# Designing an antibody Fv against a PRC-barrel domain-containing protein

The starting design is an antibody Fv that sits, mostly through its heavy chain, against a PRC-barrel domain-containing protein from Alphaproteobacteria. Every structure and binding outcome described here is a computational prediction rather than a measurement.

Target: MTTIATDETRSLIASDKVEGTAVFNRAGERLGTVSRFMVDKRSGKVDYAVLSFGGLFGLGRDHYPLPWNVLTYDTHRGGYVVDLDPKVLENAPRYAEEREPAFDERYGRELYTYYGIAWPY

Starting design: VH: QVQLVQSGAEVKKPGESLKISCKGSGYTFTKYYIGWVRQKPGKGLEWVGIINIRDLATRYSPSFQGLVTFSADKSSSTAYLQWSSLQASDTAIYYCARYPRGPRASYMEVWGQGTTVTVSS VL: QSVLTQPPSASGTPGQRVTISCSGGSSNIGSTDVNWYQQLPATAPKLLIYNNNKRASGVSDRFSGSKSGTSASLAISGLQSVDEADYFCAAVNEKELTQLFGGGTKLTVL

Modelled complex:
Amino acid sequence: MTTIATDETRSLIASDKVEGTAVFNRAGERLGTVSRFMVDKRSGKVDYAVLSFGGLFGLGRDHYPLPWNVLTYDTHRGGYVVDLDPKVLENAPRYAEEREPAFDERYGRELYTYYGIAWPY
Amino acid sequence: QVQLVQSGAEVKKPGESLKISCKGSGYTFTKYYIGWVRQKPGKGLEWVGIINIRDLATRYSPSFQGLVTFSADKSSSTAYLQWSSLQASDTAIYYCARYPRGPRASYMEVWGQGTTVTVSS
Amino acid sequence: QSVLTQPPSASGTPGQRVTISCSGGSSNIGSTDVNWYQQLPATAPKLLIYNNNKRASGVSDRFSGSKSGTSASLAISGLQSVDEADYFCAAVNEKELTQLFGGGTKLTVL
Repeated sequence: MTTIATDETRSLIASDKVEGTAVFNRAGERLGTVSRFMVDKRSGKVDYAVLSFGGLFGLGRDHYPLPWNVLTYDTHRGGYVVDLDPKVLENAPRYAEEREPAFDERYGRELYTYYGIAWPY
Repeated sequence: QVQLVQSGAEVKKPGESLKISCKGSGYTFTKYYIGWVRQKPGKGLEWVGIINIRDLATRYSPSFQGLVTFSADKSSSTAYLQWSSLQASDTAIYYCARYPRGPRASYMEVWGQGTTVTVSS
Repeated sequence: QSVLTQPPSASGTPGQRVTISCSGGSSNIGSTDVNWYQQLPATAPKLLIYNNNKRASGVSDRFSGSKSGTSASLAISGLQSVDEADYFCAAVNEKELTQLFGGGTKLTVL
């Protein structure tokens, strides 16, 4: 187990430490970072983790919302692990930073359907 | 199937302008980046730069900054590379290539056949 | 440091294993993924290995890639005459936000 900051525990992370948290595949290769979590205001549950990377060669900035339950935190790596076929991300729903979707129920159901995961609500 | 088909060979004199094309088919052209690569006779590969087709933002290798211009026509799924004033040292084969989408996507997965440009007096 | 260095040539006999090295620096190979391209005579390059060690679609499992520190290696086992080609490594220069190619290695099958 590597260093755990005072605003993070084995089972909890402070909301202001979410942005920039690394995301890895099972082999430990870095895929990108978390931009934010989208939390249901009433239940407090995280519905989406939004993956972000700096575009390609400094161009563009795409955001990839992922259903929360495809992520597992790994304290050894200090970040989240996602087990996704690379072609799933190649065709995945995404948005440019300035065109963030409303994240309404229709959007959530379509997104979870893409990933083959039952919509939890 | 995904293809990039480039315009035919060009024979030009120094000082002339030129615009060569790279037409994508078999995929949603506006969702991807197109890179350009130069190969002088008997030499290796040189990165010219990249264009994001969605927003038409560009990045040029420092060696090519100010010497070439990238553009694209979304309606015809065609990217362009152009010179305002060719030099003999521009004689080369020019390739276009498509980068994939998603994280860790800095590789050129689909290549055009190349356009031979010859610039001589 | 902002250059990827490959040997200009390599050779082997059919059936042997050959490796092609690619050396860079901390701001390219050391911090980004390495990709490999094969260019057969008089043809366009094609992607061979991406993200250090993954084979592109349709590429034989005789080809493998690896990366350690600021160096990468392409290995070809069971060498065949059809493997005779130029091989280029590539990586991003993270400071300049540009793509780098190595100078290429001409592989001859004896």

HC and LC mark the antibody's heavy and light chains, and each chain is numbered sequentially. A target loop carrying Leu56, Phe57 and Leu59 rests among HC Tyr33, Trp47, Ile50, Arg59 and Tyr99 and LC Val92, Leu97 and Gln99. HC Pro103 meets another hydrophobic patch at target Leu31 and Phe53. Salt bridges join HC Arg54 and Arg101 to target Asp62, HC Arg98 to target Glu90, and HC Arg104 and LC Lys54 to target Glu29. Each mutant is built on, and compared with, the incumbent, the best design so far.

1. HC p.Lys31Asn/LC p.Asp33Asn neutralizes residues in CDR-H1 and CDR-L1, neither in steady contact with the target. Predicted affinity is essentially unchanged, and the starting design stays. Neither asparagine finds a partner, which probably explains the indifference.

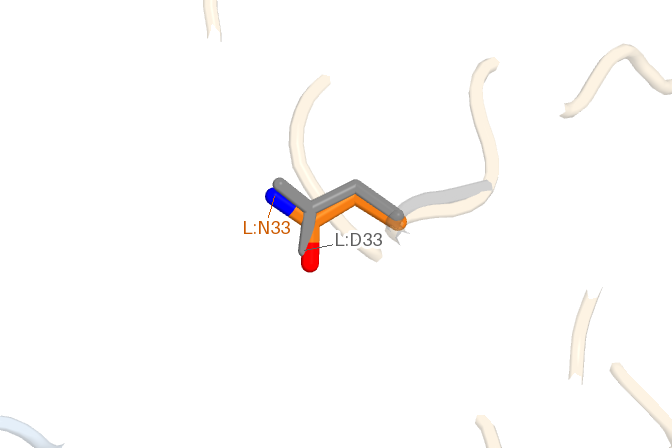
LC p.Asp33Asn, with the old binder laid onto the new pose, the old side chain gray and the new orange; target residues, otherwise blue, are too distant to be drawn. These views use one predicted model apiece and draw its polar contacts as dashes; the description keeps to bonds found in a majority of the models.

2. HC p.Arg104Gly/p.Glu109Asp removes an arginine that pairs with target Glu29 and lies against Leu31, and shortens an acid near target Glu90. Predicted affinity stays about level, so neither swap is kept. The mutant cannot be placed reliably, leaving it unclear why losing the salt bridge seems tolerated.

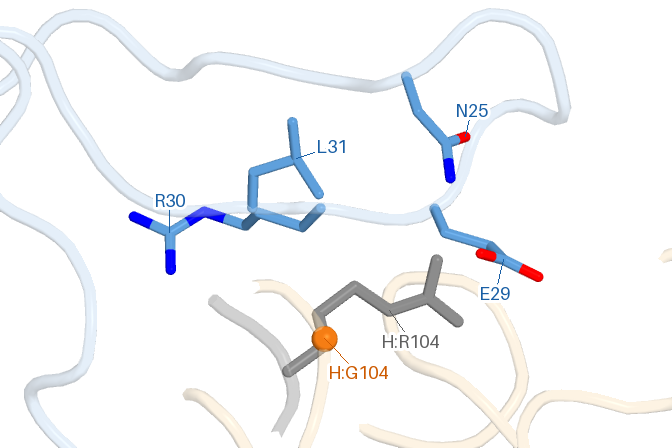
HC p.Arg104Gly with target Asn25, Glu29, Arg30 and Leu31.

3. LC p.Asp33Asn/p.Lys54Tyr changes the unengaged aspartate and the CDR-L2 lysine that pairs with target Glu29. Predicted affinity increases, making this the incumbent. LC Asn33 hydrogen-bonds to target Glu29, LC Tyr54 has no steady partner, and HC Tyr33 gains a bond to the target's Leu56 backbone. An amide may suit this acidic neighbourhood better than a carboxylate, but it brought no gain in mutant 1, so the credit stays with the pair.

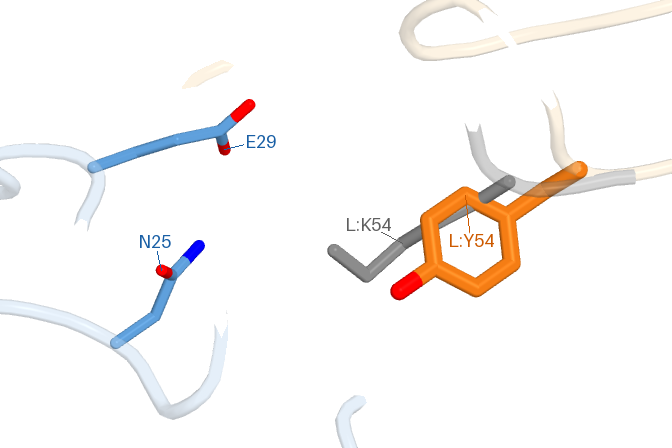
LC p.Lys54Tyr with target Asn25 and Glu29.

4. HC p.Asn52Gly/p.Tyr99Pro replaces an asparagine grazing target Leu59 and Gly60 and a tyrosine resting on target Leu56 and Phe57. The pair is predicted to diminish binding and is dropped. No dependable pose emerges, so lost aromatic packing or altered loop shape is only a guess.

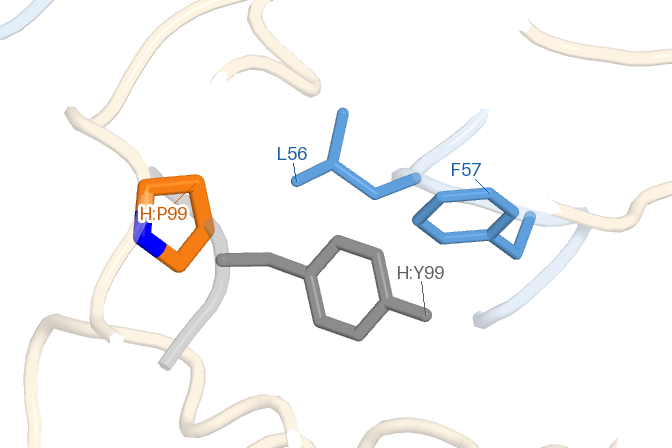
HC p.Tyr99Pro with target Leu56 and Phe57.

5. HC p.Ser106Thr/LC p.Asn33Asp enlarges a serine lying against target Phe57 and reverts the asparagine bonded to target Glu29. Predicted affinity is lower. HC Thr106 only brushes target Leu56, LC Asp33 disengages, and HC Tyr33 loses its bond to the target's Leu56 backbone. Threonine's branching or the restored negative charge could be responsible.

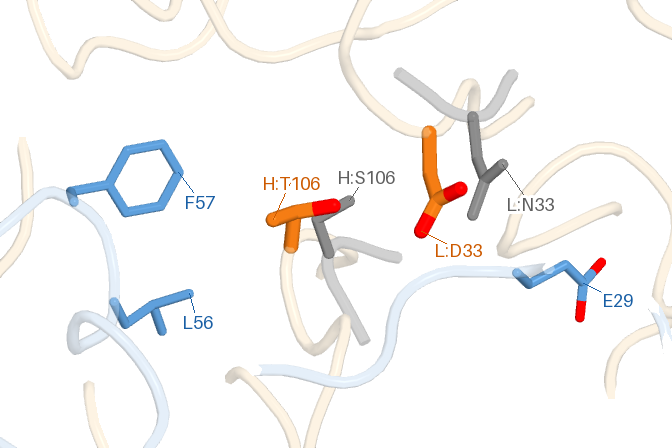
HC p.Ser106Thr/LC p.Asn33Asp with target Glu29, Leu56 and Phe57.

6. HC p.Tyr33Ile/p.Ala57Ile replaces the CDR-H1 tyrosine, which lies against target Leu56 and Leu59 and bonds to their backbones, and an alanine skimming Leu59. Predicted affinity decreases sharply. The pose is uncertain, but isoleucine has no hydroxyl for those bonds, and added bulk at HC 57 may also interfere.

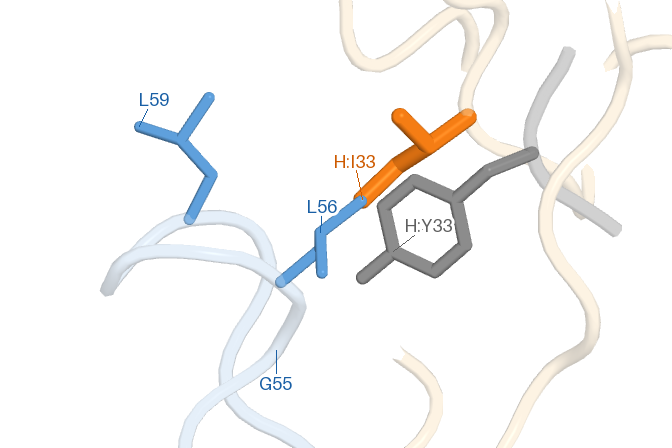
HC p.Tyr33Ile with target Gly55, Leu56 and Leu59.

7. HC p.Tyr33Ser/p.Pro103Arg changes the same tyrosine and the CDR-H3 proline seated on target Leu31 and Phe53. Predicted affinity is much lower. Again there is no trustworthy pose; plausibly serine is too short to replace tyrosine, and arginine fits the hydrophobic patch poorly.

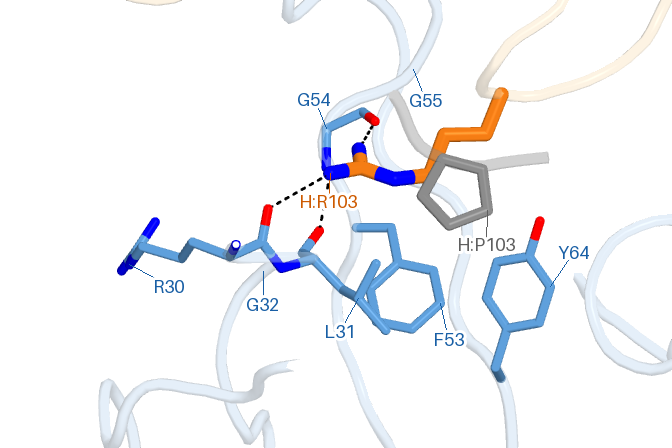
HC p.Pro103Arg with target residues including Leu31, Phe53 and Tyr64.

8. HC p.Tyr107Phe/LC p.Leu97Tyr alters a tyrosine just reaching target Glu90 and a CDR-L3 leucine against target Phe57. Predicted affinity decreases. HC Phe107 has no steady contact, while LC Tyr97 covers target Phe57 and Gly58. Target Leu56 gains LC Val92 but loses HC Tyr33 and Tyr99, suggesting that the loop sits less favourably.

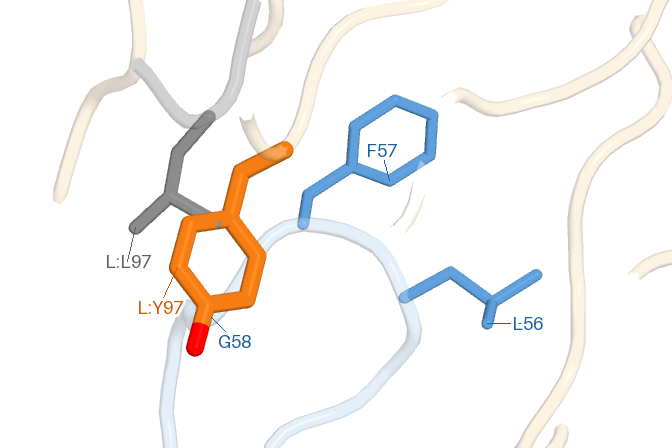
LC p.Leu97Tyr with target Leu56, Phe57 and Gly58.

9. HC p.Lys31Asn/LC p.Asn93Asp changes residues with no lasting target contact. Together the swaps are predicted to boost binding, and both join the incumbent. HC Asn31 grazes target Arg94, and LC Asp93 stays unengaged. HC Arg54 now meets target Ala96, while HC Arg101 bonds to the target's Gly60 backbone and recovers its salt bridge to Asp62. The benefit looks indirect, and neither swap is isolated.

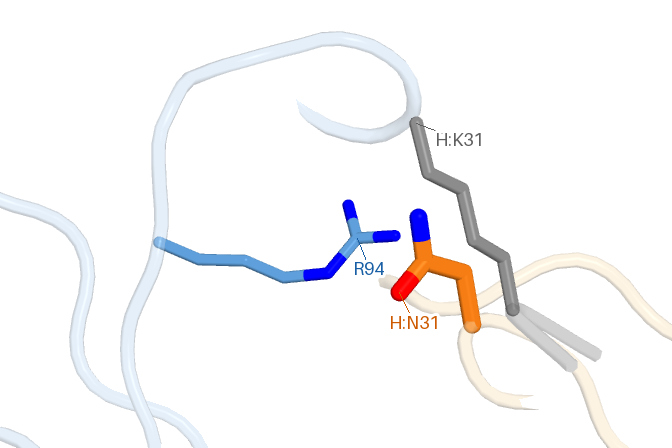
HC p.Lys31Asn with target Arg94.

10. LC p.Tyr54Ser removes a ring that by now rests on target Pro86. This single swap is predicted to diminish binding greatly. Serine makes no steady contact, and HC Arg101, Ala105 and Tyr107 lose contacts with target Gly60, Glu90 and Lys87, respectively. Aromatic rings stack well on proline, and this one may brace the wider interface.

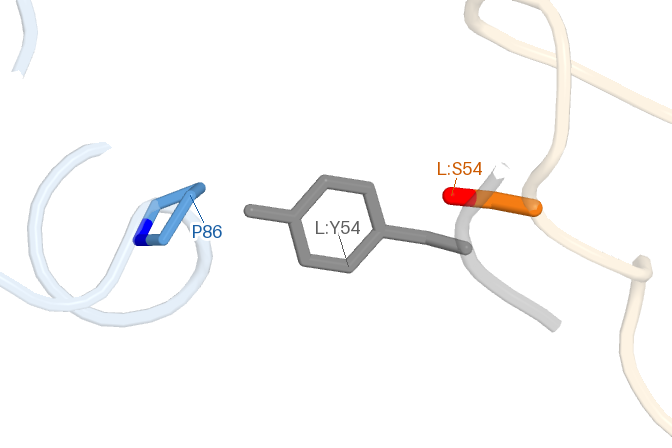
LC p.Tyr54Ser with target Pro86.

11. HC p.Arg54Gly/p.Arg101Tyr replaces both arginines that pair with target Asp62 and bond to the nearby backbone. Predicted affinity is far lower. HC Gly54 only skims target Glu98 and Arg99, while HC Tyr101 lies along target Ala92 to Arg94 and bonds to Glu90, backbone to backbone. These contacts apparently cannot replace the salt bridges.

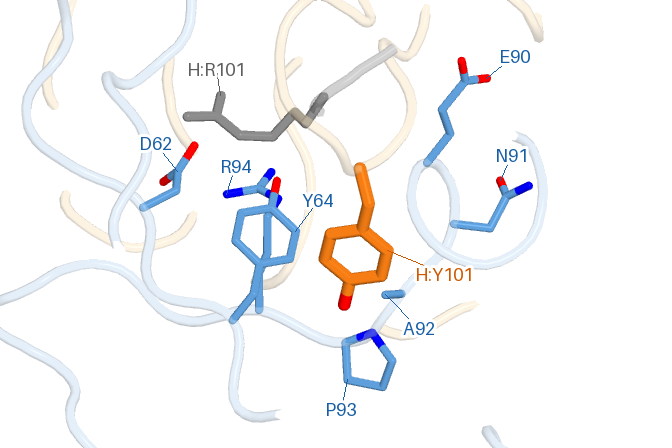
HC p.Arg101Tyr with target residues including Asp62, Glu90, Pro93 and Arg94.

12. HC p.Arg54Asn/p.Arg101Tyr changes the same partners of target Asp62, now with an amide at HC 54. Predicted affinity decreases steeply. HC Tyr101 hydrogen-bonds to target Asp62 and leans on Arg94, while HC Asn54 hardly reaches the target. A neutral donor seems a poor substitute for the paired positive charges.

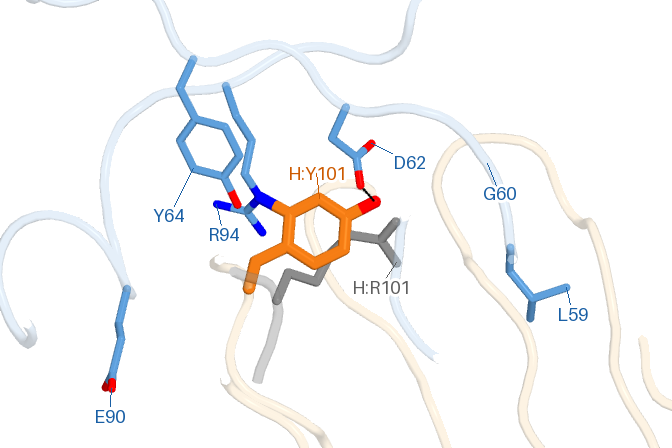
HC p.Arg101Tyr with target residues including Gly60, Asp62 and Arg94.

13. HC p.Tyr33Glu puts an acid in place of the tyrosine holding target Leu56 and Leu59. Predicted affinity is much lower. Glutamate merely brushes target Leu59, and HC Arg59 and Tyr99 lose their packing on that loop. Carboxylate offers neither a broad nonpolar face nor a hydrogen-bond donor, so the ring and hydroxyl together probably matter, consistent with mutants 6 and 7.

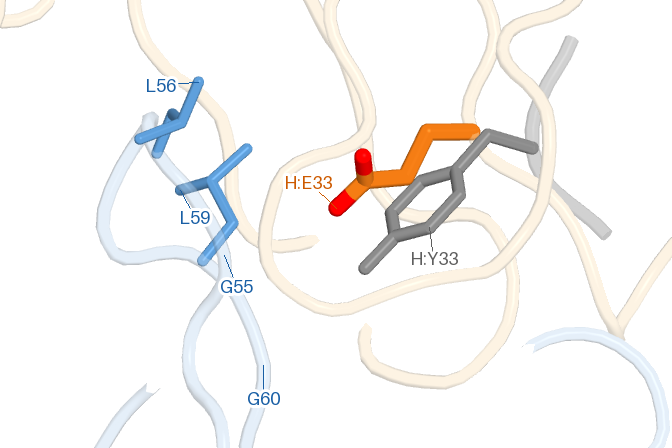
HC p.Tyr33Glu with target Gly55, Leu56, Leu59 and Gly60.

14. HC p.Ala105Val enlarges a CDR-H3 residue lying against target Glu90. Predicted affinity is higher, and this becomes the incumbent. Valine keeps that contact, and HC Ile50 regains target Leu56. The extra methyl groups probably fit more snugly along the glutamate's aliphatic stem.

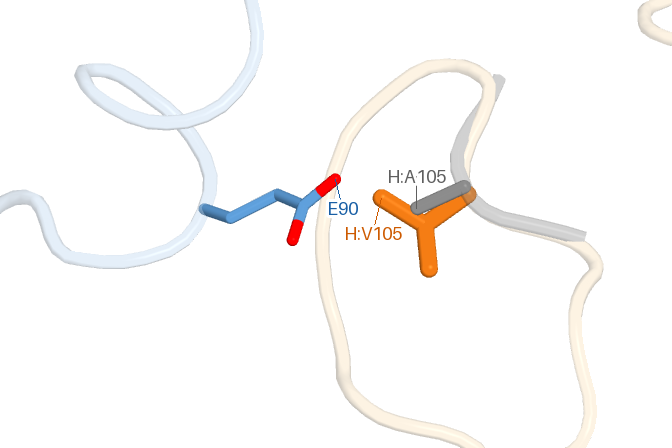
HC p.Ala105Val with target Glu90.

15. HC p.Arg101Lys/LC p.Asn33Gln exchanges the arginine engaging target Gly60, Asp62 and Arg94 and lengthens an asparagine now only grazing target Glu29. The swaps are predicted to diminish binding severely. HC Lys101 keeps just the salt bridge, and LC Gln33 has no steady partner. Charge alone may be insufficient at HC 101, though the glutamine could contribute.

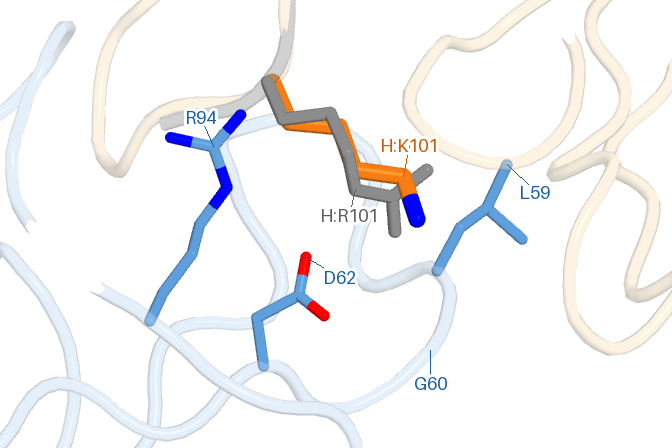
HC p.Arg101Lys with target Leu59, Gly60, Asp62 and Arg94.

16. HC p.Arg101Ile changes only that partner of target Gly60, Asp62 and Arg94. Predicted affinity decreases sharply. Isoleucine still touches target Arg94 but makes no polar bonds, and HC Tyr33 loses its bonds to the target backbone. Taken with lysine and tyrosine, this suggests the site favours arginine's combination of charge, reach and hydrogen bonding.

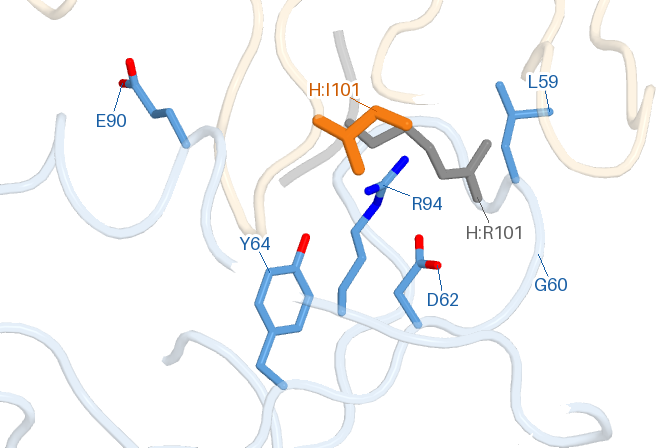
HC p.Arg101Ile with target residues including Gly60, Asp62 and Arg94.

17. HC p.Arg59Met/p.Tyr107Leu replaces an arginine lying on target Phe57 and a tyrosine now hydrogen-bonded to target Lys87 and Glu90. Predicted affinity is far lower. HC Met59 scarcely reaches target Phe57 and Leu59, HC Leu107 disengages, and HC Arg54 loses its bonds to the target backbone. Losing the arginine–aromatic contact, the hydroxyl or both could explain it.

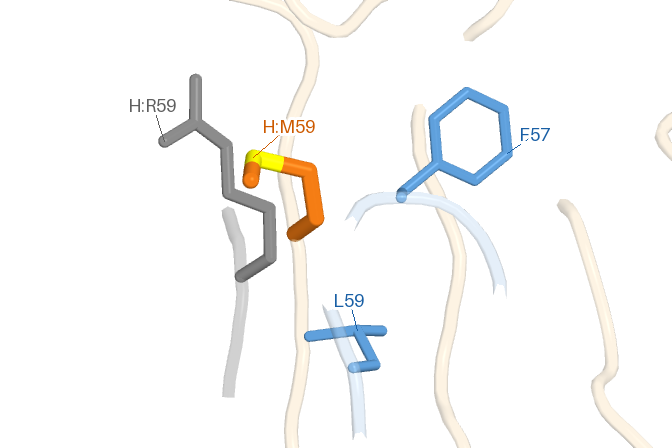
HC p.Arg59Met with target Phe57 and Leu59.

The best design overall is mutant 14, carrying HC p.Lys31Asn/p.Ala105Val and LC p.Asp33Asn/p.Lys54Tyr/p.Asn93Asp. Its predicted affinity is far higher than the starting design's, and its interface is modelled with confidence.

Final design: VH: QVQLVQSGAEVKKPGESLKISCKGSGYTFTNYYIGWVRQKPGKGLEWVGIINIRDLATRYSPSFQGLVTFSADKSSSTAYLQWSSLQASDTAIYYCARYPRGPRVSYMEVWGQGTTVTVSS VL: QSVLTQPPSASGTPGQRVTISCSGGSSNIGSTNVNWYQQLPATAPKLLIYNNNYRASGVSDRFSGSKSGTSASLAISGLQSVDEADYFCAAVDEKELTQLFGGGTKLTVL

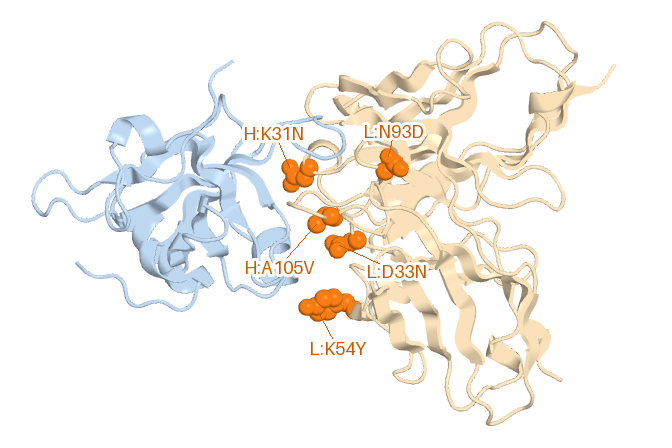
The final complex, with the target pale blue, the binder pale orange and side chains that differ from the start as orange spheres.

Against this target, the predictions favour a largely hydrophobic cradle for the Leu56–Leu59 loop, with tyrosine at HC 33 packing and bonding to the backbone, supported by HC Trp47, Ile50, Arg59 and Tyr99. They favour arginine at HC 101, and probably HC 54, for target Asp62 and its neighbouring backbone. The target helix bearing Pro86, Lys87 and Glu90 is best met by tyrosine at LC 54, valine at HC 105 and, on evidence from paired swaps, tyrosine at HC 107. Paired swaps also tentatively support HC Pro103 on the hydrophobic patch and LC Asn33 near target Glu29. The changes to avoid are stripping the rings from the contact tyrosines, putting an acid against the leucine loop, and trading the arginines at target Asp62 for side chains that reproduce only part of their chemistry.